Q: The target is a gamma-glutamylcyclotransferase from Gammaproteobacteria: MRANVMENSYLFVYGTLRPRSGHEMSCWLAEKSHYIGAATLKGQLYQVSYYPALVAGNEWVLGDVYACPSDVWPHLDIFEEAVGLEPEYERHLTPILLATGQWLSAWVYWYQQPTTSLKPVVGGDWLTFVNVT

The starting binder is a nanobody: QVQLQESGGGLVQAGGSLRLSCTTSGFDVSEAVLSWFRQAPGEEREFVGAIAWFNGNTDYADSVKGRFTISRDNAKNTFYLQMNSLKTEDTAVYYCAAPVIDDENPTTLIEYWGQGTQVTVSS

Modelled complex:
Amino acid sequence: MRANVMENSYLFVYGTLRPRSGHEMSCWLAEKSHYIGAATLKGQLYQVSYYPALVAGNEWVLGDVYACPSDVWPHLDIFEEAVGLEPEYERHLTPILLATGQWLSAWVYWYQQPTTSLKPVVGGDWLTFVNVT
Amino acid sequence: QVQLQESGGGLVQAGGSLRLSCTTSGFDVSEAVLSWFRQAPGEEREFVGAIAWFNGNTDYADSVKGRFTISRDNAKNTFYLQMNSLKTEDTAVYYCAAPVIDDENPTTLIEYWGQGTQVTVSS
Repeated sequence: MRANVMENSYLFVYGTLRPRSGHEMSCWLAEKSHYIGAATLKGQLYQVSYYPALVAGNEWVLGDVYACPSDVWPHLDIFEEAVGLEPEYERHLTPILLATGQWLSAWVYWYQQPTTSLKPVVGGDWLTFVNVT
Repeated sequence: QVQLQESGGGLVQAGGSLRLSCTTSGFDVSEAVLSWFRQAPGEEREFVGAIAWFNGNTDYADSVKGRFTISRDNAKNTFYLQMNSLKTEDTAVYYCAAPVIDDENPTTLIEYWGQGTQVTVSS
């Protein structure tokens, strides 16, 4: 049996927490964590409002990965409304593909509410969808 | 005690099929990502594919897409790698691996590996 300890857990962000999103929490996350790089995962994005929802699907979703120290997670869970009886998001470990070609398991916040009335984010890239860069 | 155990390896002719199993114990599989890796002699370990337990999504290396399929049996805590249309280049030791939440430090992950199972594809 072989085991490797991962001192920091990875976080994949696809919406308001991404670098260059302009959100205060994005700046906080960047200061607390180590940026790893751009990445993709399989899923489907929808627009909720000023923030997206990620659900199961077969499209590539573009995002970014941070290595986060342990004290970041309670703040992220509150921000993502991932606490309480009817959470808007839940975090789960998910395979992600770094732009370098390396596969990692990262924590991802998955949307827990219906998406039947929501607008799909064509192209799977939230920042491009809401802004032209 | 976290354990990962591969089985099902062996000798097979090119063009044939083989199914590997990875039996898991000692952790909550509902939050697991199982990955398959392989290592040929003198080469670095290579990613083969992965499955996220919570939704069943799978991802594969380009070299095996369309030939290999990962599946799970929730009742048996077992993951499978179905390998079809095997080539001599698929000869390797195959490993399963999973990052598992550390019971004492739940923000920390420990990546566990099985001991491997040999797959040999003859021409």

How does it sit on the target?

A: Its CDR3 loop runs along the target's N-terminal strand, pairing backbones with target Asn4 and Met6. CDR1, CDR2 and nearby framework cover a patch around target Leu93, Pro95 and Trp103. Numbering is sequential along each chain, with no antibody scheme. The structures and binding outcomes are all computational predictions, not experimental measurements.

Q: In CDR3, Leu109 pairs with target Met6 and touches Leu93, Glu111 pairs with target Asn4, and Tyr112 rests on target Met1 and Ala3. Suppose Leu109→Thr, Glu111→Val and Tyr112→Thr were introduced. What would happen to binding?

A: It would probably weaken greatly, and no reliable pose emerges. Shrinking leucine and tyrosine may remove useful packing, but the three effects can't be separated.

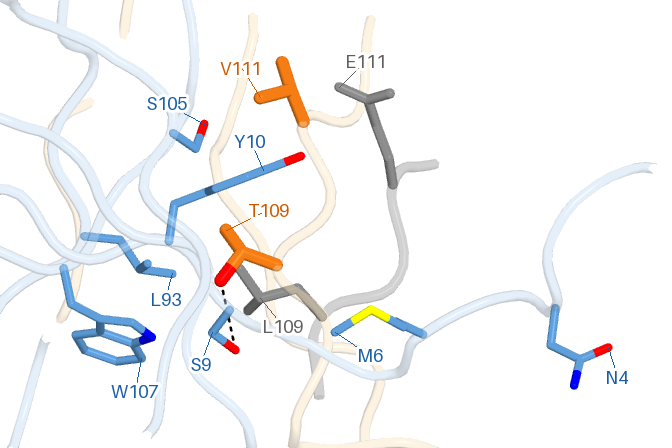
Leu109→Thr and Glu111→Val near target Asn4, Met6 and Leu93, with old side chains gray, new ones orange and target residues blue. Here and below, any dashes link polar atoms that lie close in one sampled model; the description keeps to bonds found in a majority of the models.

Q: CDR2's Asp59 touches target Lys42 and Trp103. CDR3's Thr107 hydrogen-bonds through its backbone to target Ser9 and touches Ser70 and Trp73. True or false: Asp59→Tyr, Thr107→Ser and Tyr112→Trp make a weaker binder.

A: False, it is predicted to be stronger, and becomes the parent sequence. Tyr59 adds target Pro95, Ser107 trades target Trp73 for a hydrogen bond to Ser70's backbone, and Trp112 keeps only target Met1. The ring against proline or the new bond may help.

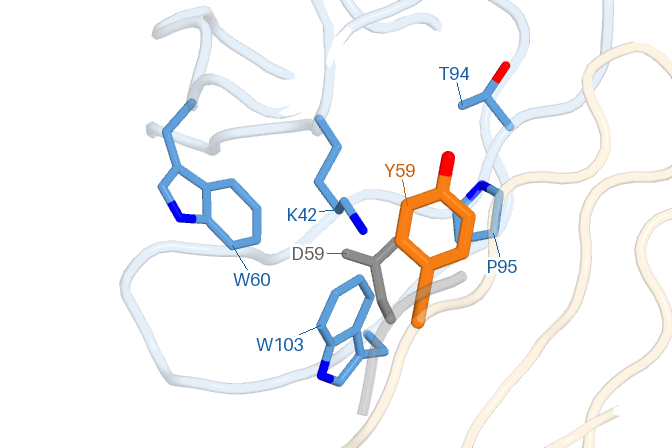
Asp59→Tyr beside target Lys42, Pro95 and Trp103.

Q: Given those contacts, is the variant reverting Tyr59→Asp and Trp112→Tyr an improvement over the parent sequence?

A: No, it's a predicted step backward. Asp59 loses target Pro95, while Tyr112 regains target Ala3. At least one of the larger rings seems useful in this background.

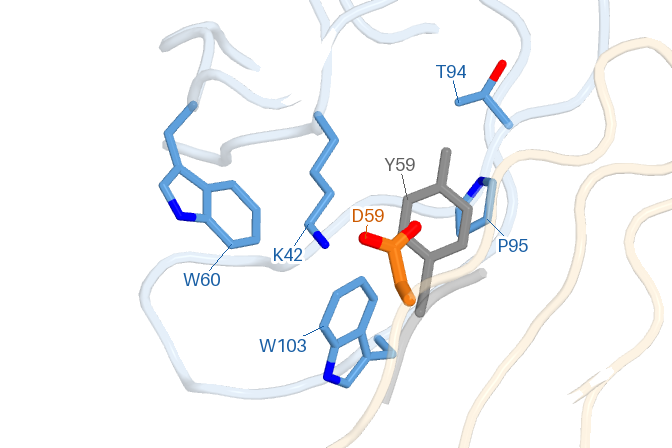
Tyr59→Asp beside target Lys42, Pro95 and Trp103.

Q: CDR1's Val33 sits against target Leu93, Thr94 and Pro95, and binder Ser107 bonds to target Ser9 and Ser70. What would Val33→His with Ser107→Val do?

A: Binding would likely fall sharply. His33 adds a hydrogen bond to target Ser105, while Val107 loses the bond to target Ser70 and touches Trp73. Burying polar histidine against a largely nonpolar patch may cost more than its bond repays.

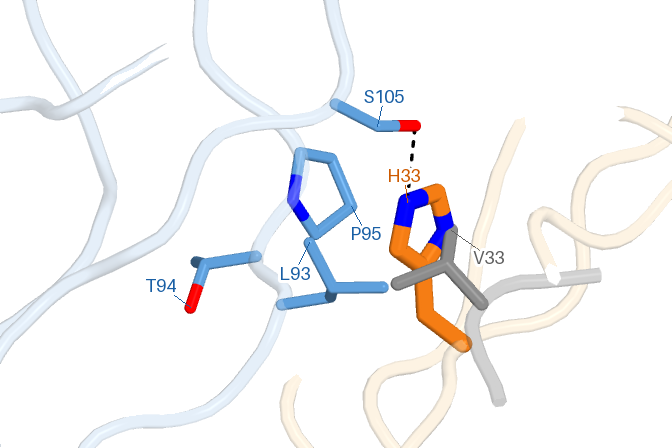
Val33→His near target Leu93, Pro95 and Ser105.

Q: CDR2's Phe54 lies against target His92 and Trp110, while CDR3's Ile110 grazes target Ala3, Asn4 and Val5. True or false: Phe54→Tyr with Ile110→Leu weakens binding.

A: True, as modeled. Tyr54 adds a hydrogen bond to target Gln112 and Leu110 meets target Val5, but binder Ser107 loses its bond to target Ser70. These contacts don't clearly explain the decline.

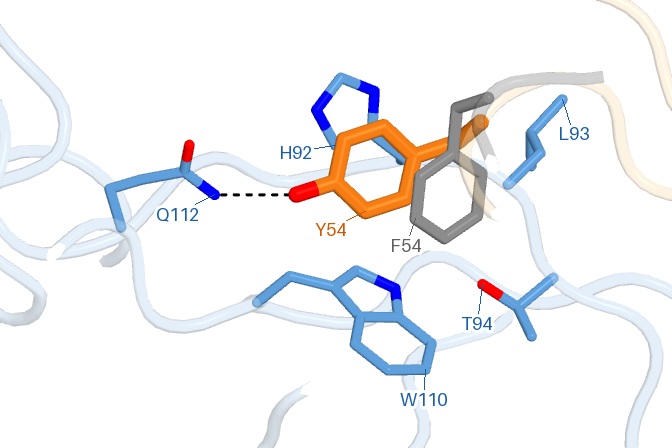
Phe54→Tyr near target His92, Trp110 and Gln112.

Q: Binder Val33 and Tyr59 both touch target Pro95. Is the Val33→Trp, Tyr59→Asp variant an improvement?

A: No, it's predicted to be far worse, with no dependable pose. Tryptophan may be too bulky for valine's place, though it isn't changed alone.

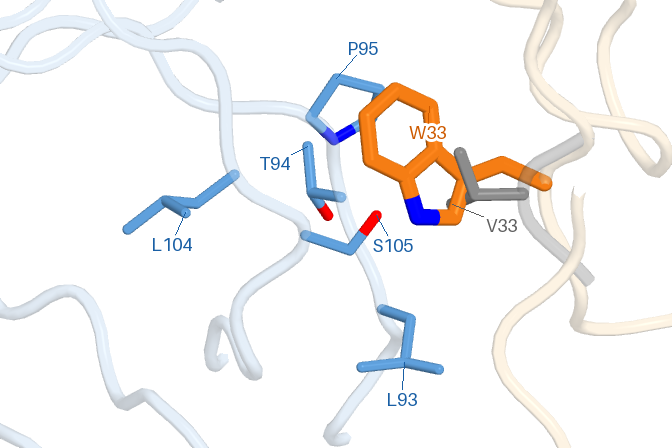
Val33→Trp laid onto the parent sequence's pose, near target Leu93, Thr94 and Pro95.

Q: Binder Tyr59 also touches target Lys42 and Trp103, Ser107 bonds to target Ser70, and Glu111 pairs with target Asn4. Suppose Tyr59→Asp, Ser107→Asn and Glu111→Arg were introduced. What then?

A: Binding would probably be much weaker. The binder's placement is uncertain, so contacts can't identify the cause.

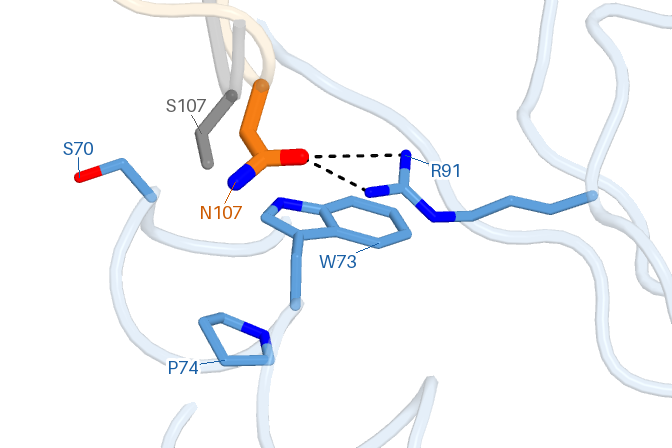
Ser107→Asn near target Ser70, Trp73 and Pro74.

Q: CDR3's Pro99 leans on target Leu93. True or false: Pro99→Asp, together with Tyr59→Asp beside target Lys42, weakens binding.

A: False, predicted binding strengthens, and this is the new parent sequence. Asp99 hydrogen-bonds to target Ser105, Asp59 touches target Lys42, Trp60 and Trp103, and binder Asn57 gains a bond to target Lys42's backbone. A carboxylate suits a serine hydroxyl, so Asp99 plausibly helps, but neither mutation is isolated.

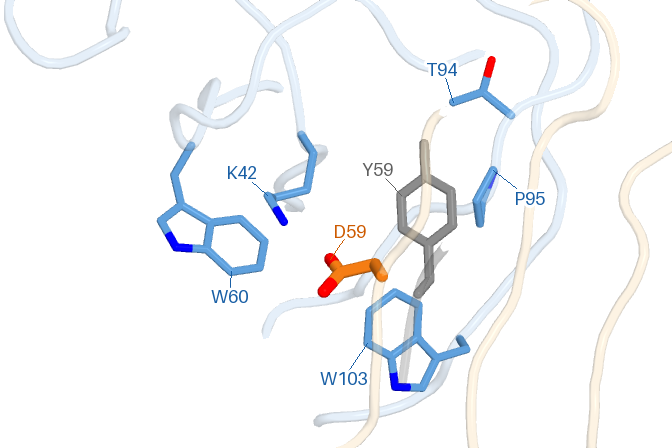
Tyr59→Asp beside target Lys42, Trp60 and Trp103.

Q: In CDR3, Asp99 now bonds to target Ser105, Pro106 skims target Trp107, and Trp112 covers target Met1 and Ala3. Is the Asp99→Pro, Pro106→Thr, Trp112→Tyr variant an improvement?

A: No, it's a large predicted setback. Pro99 only brushes the target, Thr106 makes no lasting contact, and Tyr112 keeps both partners. Losing the bond to target Ser105 is a likely contributor.

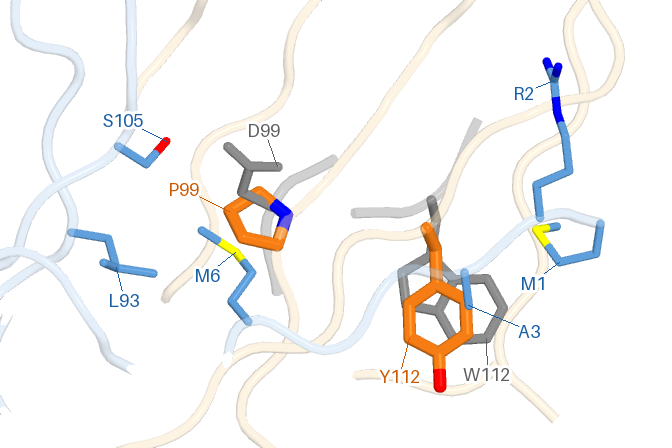
Trp112→Tyr and Asp99→Pro with target Met1, Ala3, Leu93 and Ser105.

Q: Binder Phe54 meets target His92 and Trp110, Asp99 meets target Ser105, and CDR3's Ile101 meets target Trp107. What would Phe54→Ile, Asp99→Met and Ile101→Leu do?

A: Binding would likely drop steeply, and no convincing pose appears. Removing an aromatic ring and a hydrogen-bond acceptor together may be too costly.

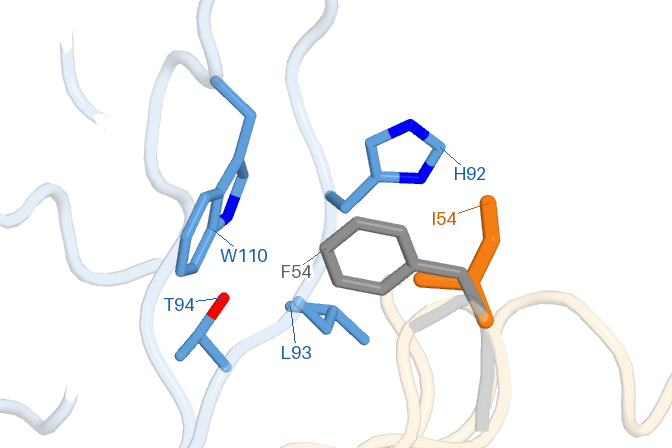
Phe54→Ile laid onto the parent sequence's pose, near target His92 and Trp110.

Q: Binder Glu111 pairs with target Asn4, and Trp112 rests on target Met1 and Ala3. True or false: Glu111→Arg with Trp112→Tyr makes a weaker binder.

A: False, it is expected to bind more strongly, and becomes the parent sequence. Arg111 keeps the backbone pairing and adds target Met6, Tyr112 retains target Ala3, and framework Trp113 gains a hydrogen bond to target Asn4. Arginine's long aliphatic stem may suit methionine. Both mutations also appear in poorer variants, so their company seems to matter.

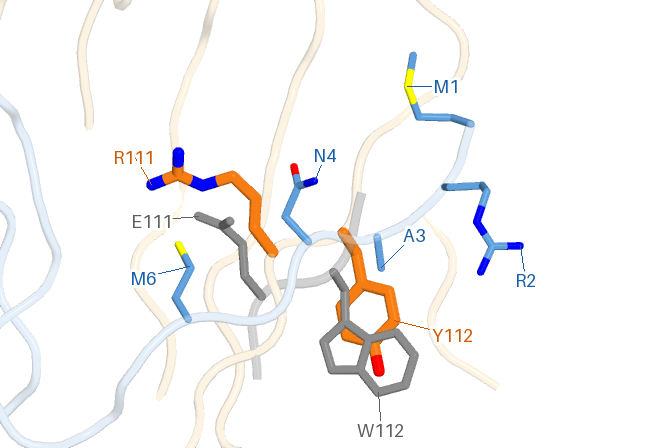
Glu111→Arg and Trp112→Tyr along target Ala3, Asn4 and Met6.

Q: Binder Val33 touches the target's Pro95 patch and now Ser105, Phe54 touches target His92 and Trp110, and Arg111 lies along target Asn4 and Met6. Is the Val33→Tyr, Phe54→Arg, Arg111→His variant an improvement?

A: No, predicted binding is far poorer, without a trustworthy pose. Crowding at binder position 33 or an awkward charge at 54 could be responsible.

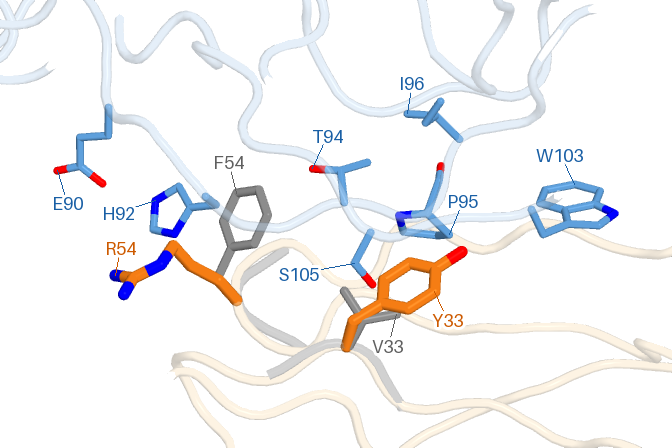
Val33→Tyr and Phe54→Arg laid onto the parent sequence's pose, near target His92, Thr94 and Pro95.

Q: CDR2's Thr58 only just reaches target Lys42. Suppose Thr58→Tyr were introduced, with Val33→Phe at the target's Pro95 patch. What would happen?

A: Binding would probably weaken severely, and the pose is unresolved. Every larger residue at binder position 33 accompanies a steep loss, suggesting limited room, though none comes alone.

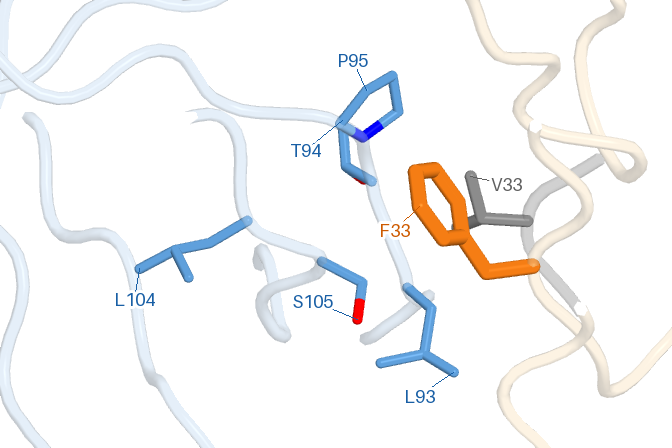
Val33→Phe near target Leu93, Thr94 and Pro95.

Q: CDR2's Asn57 bonds to the backbones of target Lys42 and Gly57 and touches Ala56, while binder Ile110 hardly contacts the target's N-terminal strand. True or false: Asn57→Ser with Ile110→Pro weakens binding.

A: True, by prediction. The shorter Ser57 loses both bonds, and Pro110 has no stable contact. Binder Leu109 and Arg111 also lose their backbone pairing with the target, probably because proline distorts the strand between them.

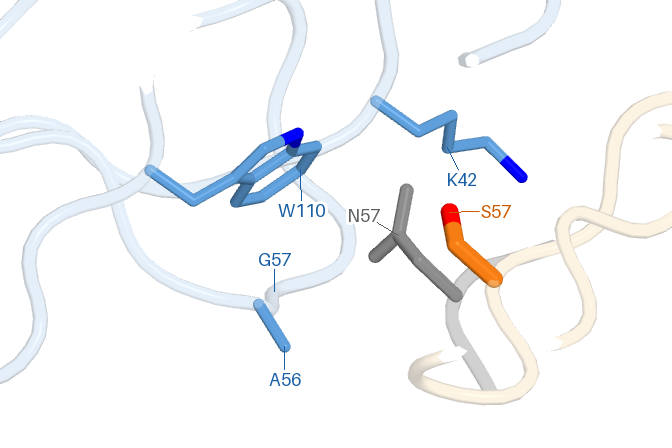
Asn57→Ser near target Lys42, Ala56 and Gly57.

Q: CDR1's Glu31 grazes target Leu93, while binder Asp99 bonds to target Ser105 and touches Met6. Is the Glu31→Arg, Asp99→Ser variant an improvement?

A: No, it's a big step backward in predicted binding, with no reliable pose. Serine may be too short to keep the bond, and the charge reversal could also matter.

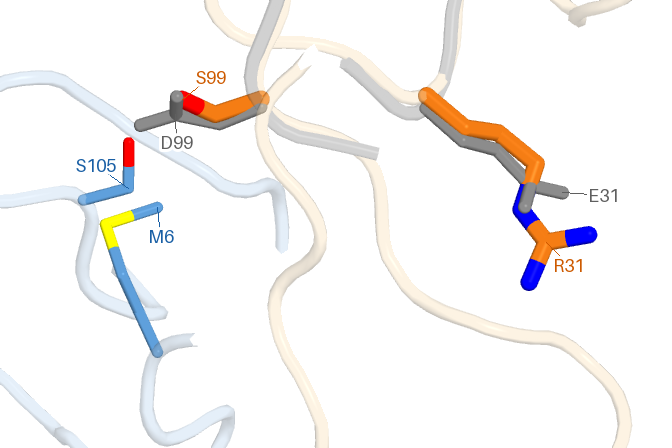
Asp99→Ser and Glu31→Arg laid onto the parent sequence's pose, with target Met6 and Ser105.

Q: Which design is best overall?

A: The one differing from the start by Pro99→Asp, Thr107→Ser and Glu111→Arg. It is predicted to bind far better, with a confidently modeled interface: QVQLQESGGGLVQAGGSLRLSCTTSGFDVSEAVLSWFRQAPGEEREFVGAIAWFNGNTDYADSVKGRFTISRDNAKNTFYLQMNSLKTEDTAVYYCAADVIDDENPSTLIRYWGQGTQVTVSS

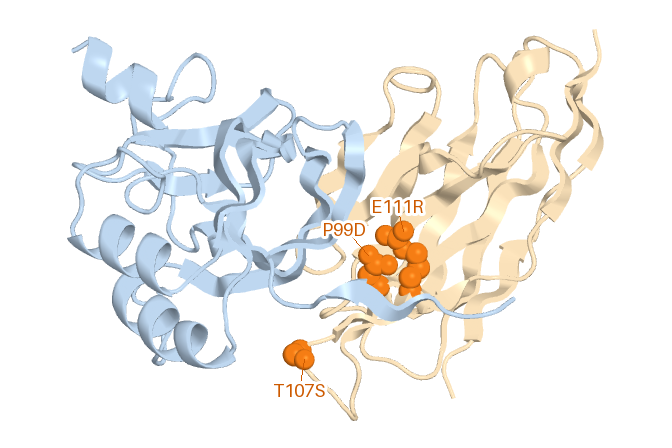
The final complex, with the target pale blue, the binder pale orange and side chains differing from the start as orange spheres.

Q: What does this target want from a binder?

A: The predictions favor a CDR3 strand pairing with target Asn4 and Met6, with Leu109 and Arg111 laying aliphatic side-chain atoms against that methionine. They favor compact, nonpolar Val33 and Ala50 on target Pro95, aromatic Phe47 and Phe54 on target Trp103 and Trp110 respectively, and nonpolar Ile101 on target Trp107.

The favored polar residues have specific partners: Asp99 bonds to target Ser105, Asn57 to the target backbone, and small Ser107, through its backbone, to target Asn8, while Asp59 forms a salt bridge with target Lys42.

The predictions argue against bulk at binder position 33, proline within the pairing strand, and giving up Phe54 or Asp99. Because the mutations come in groups, each preference remains an inference.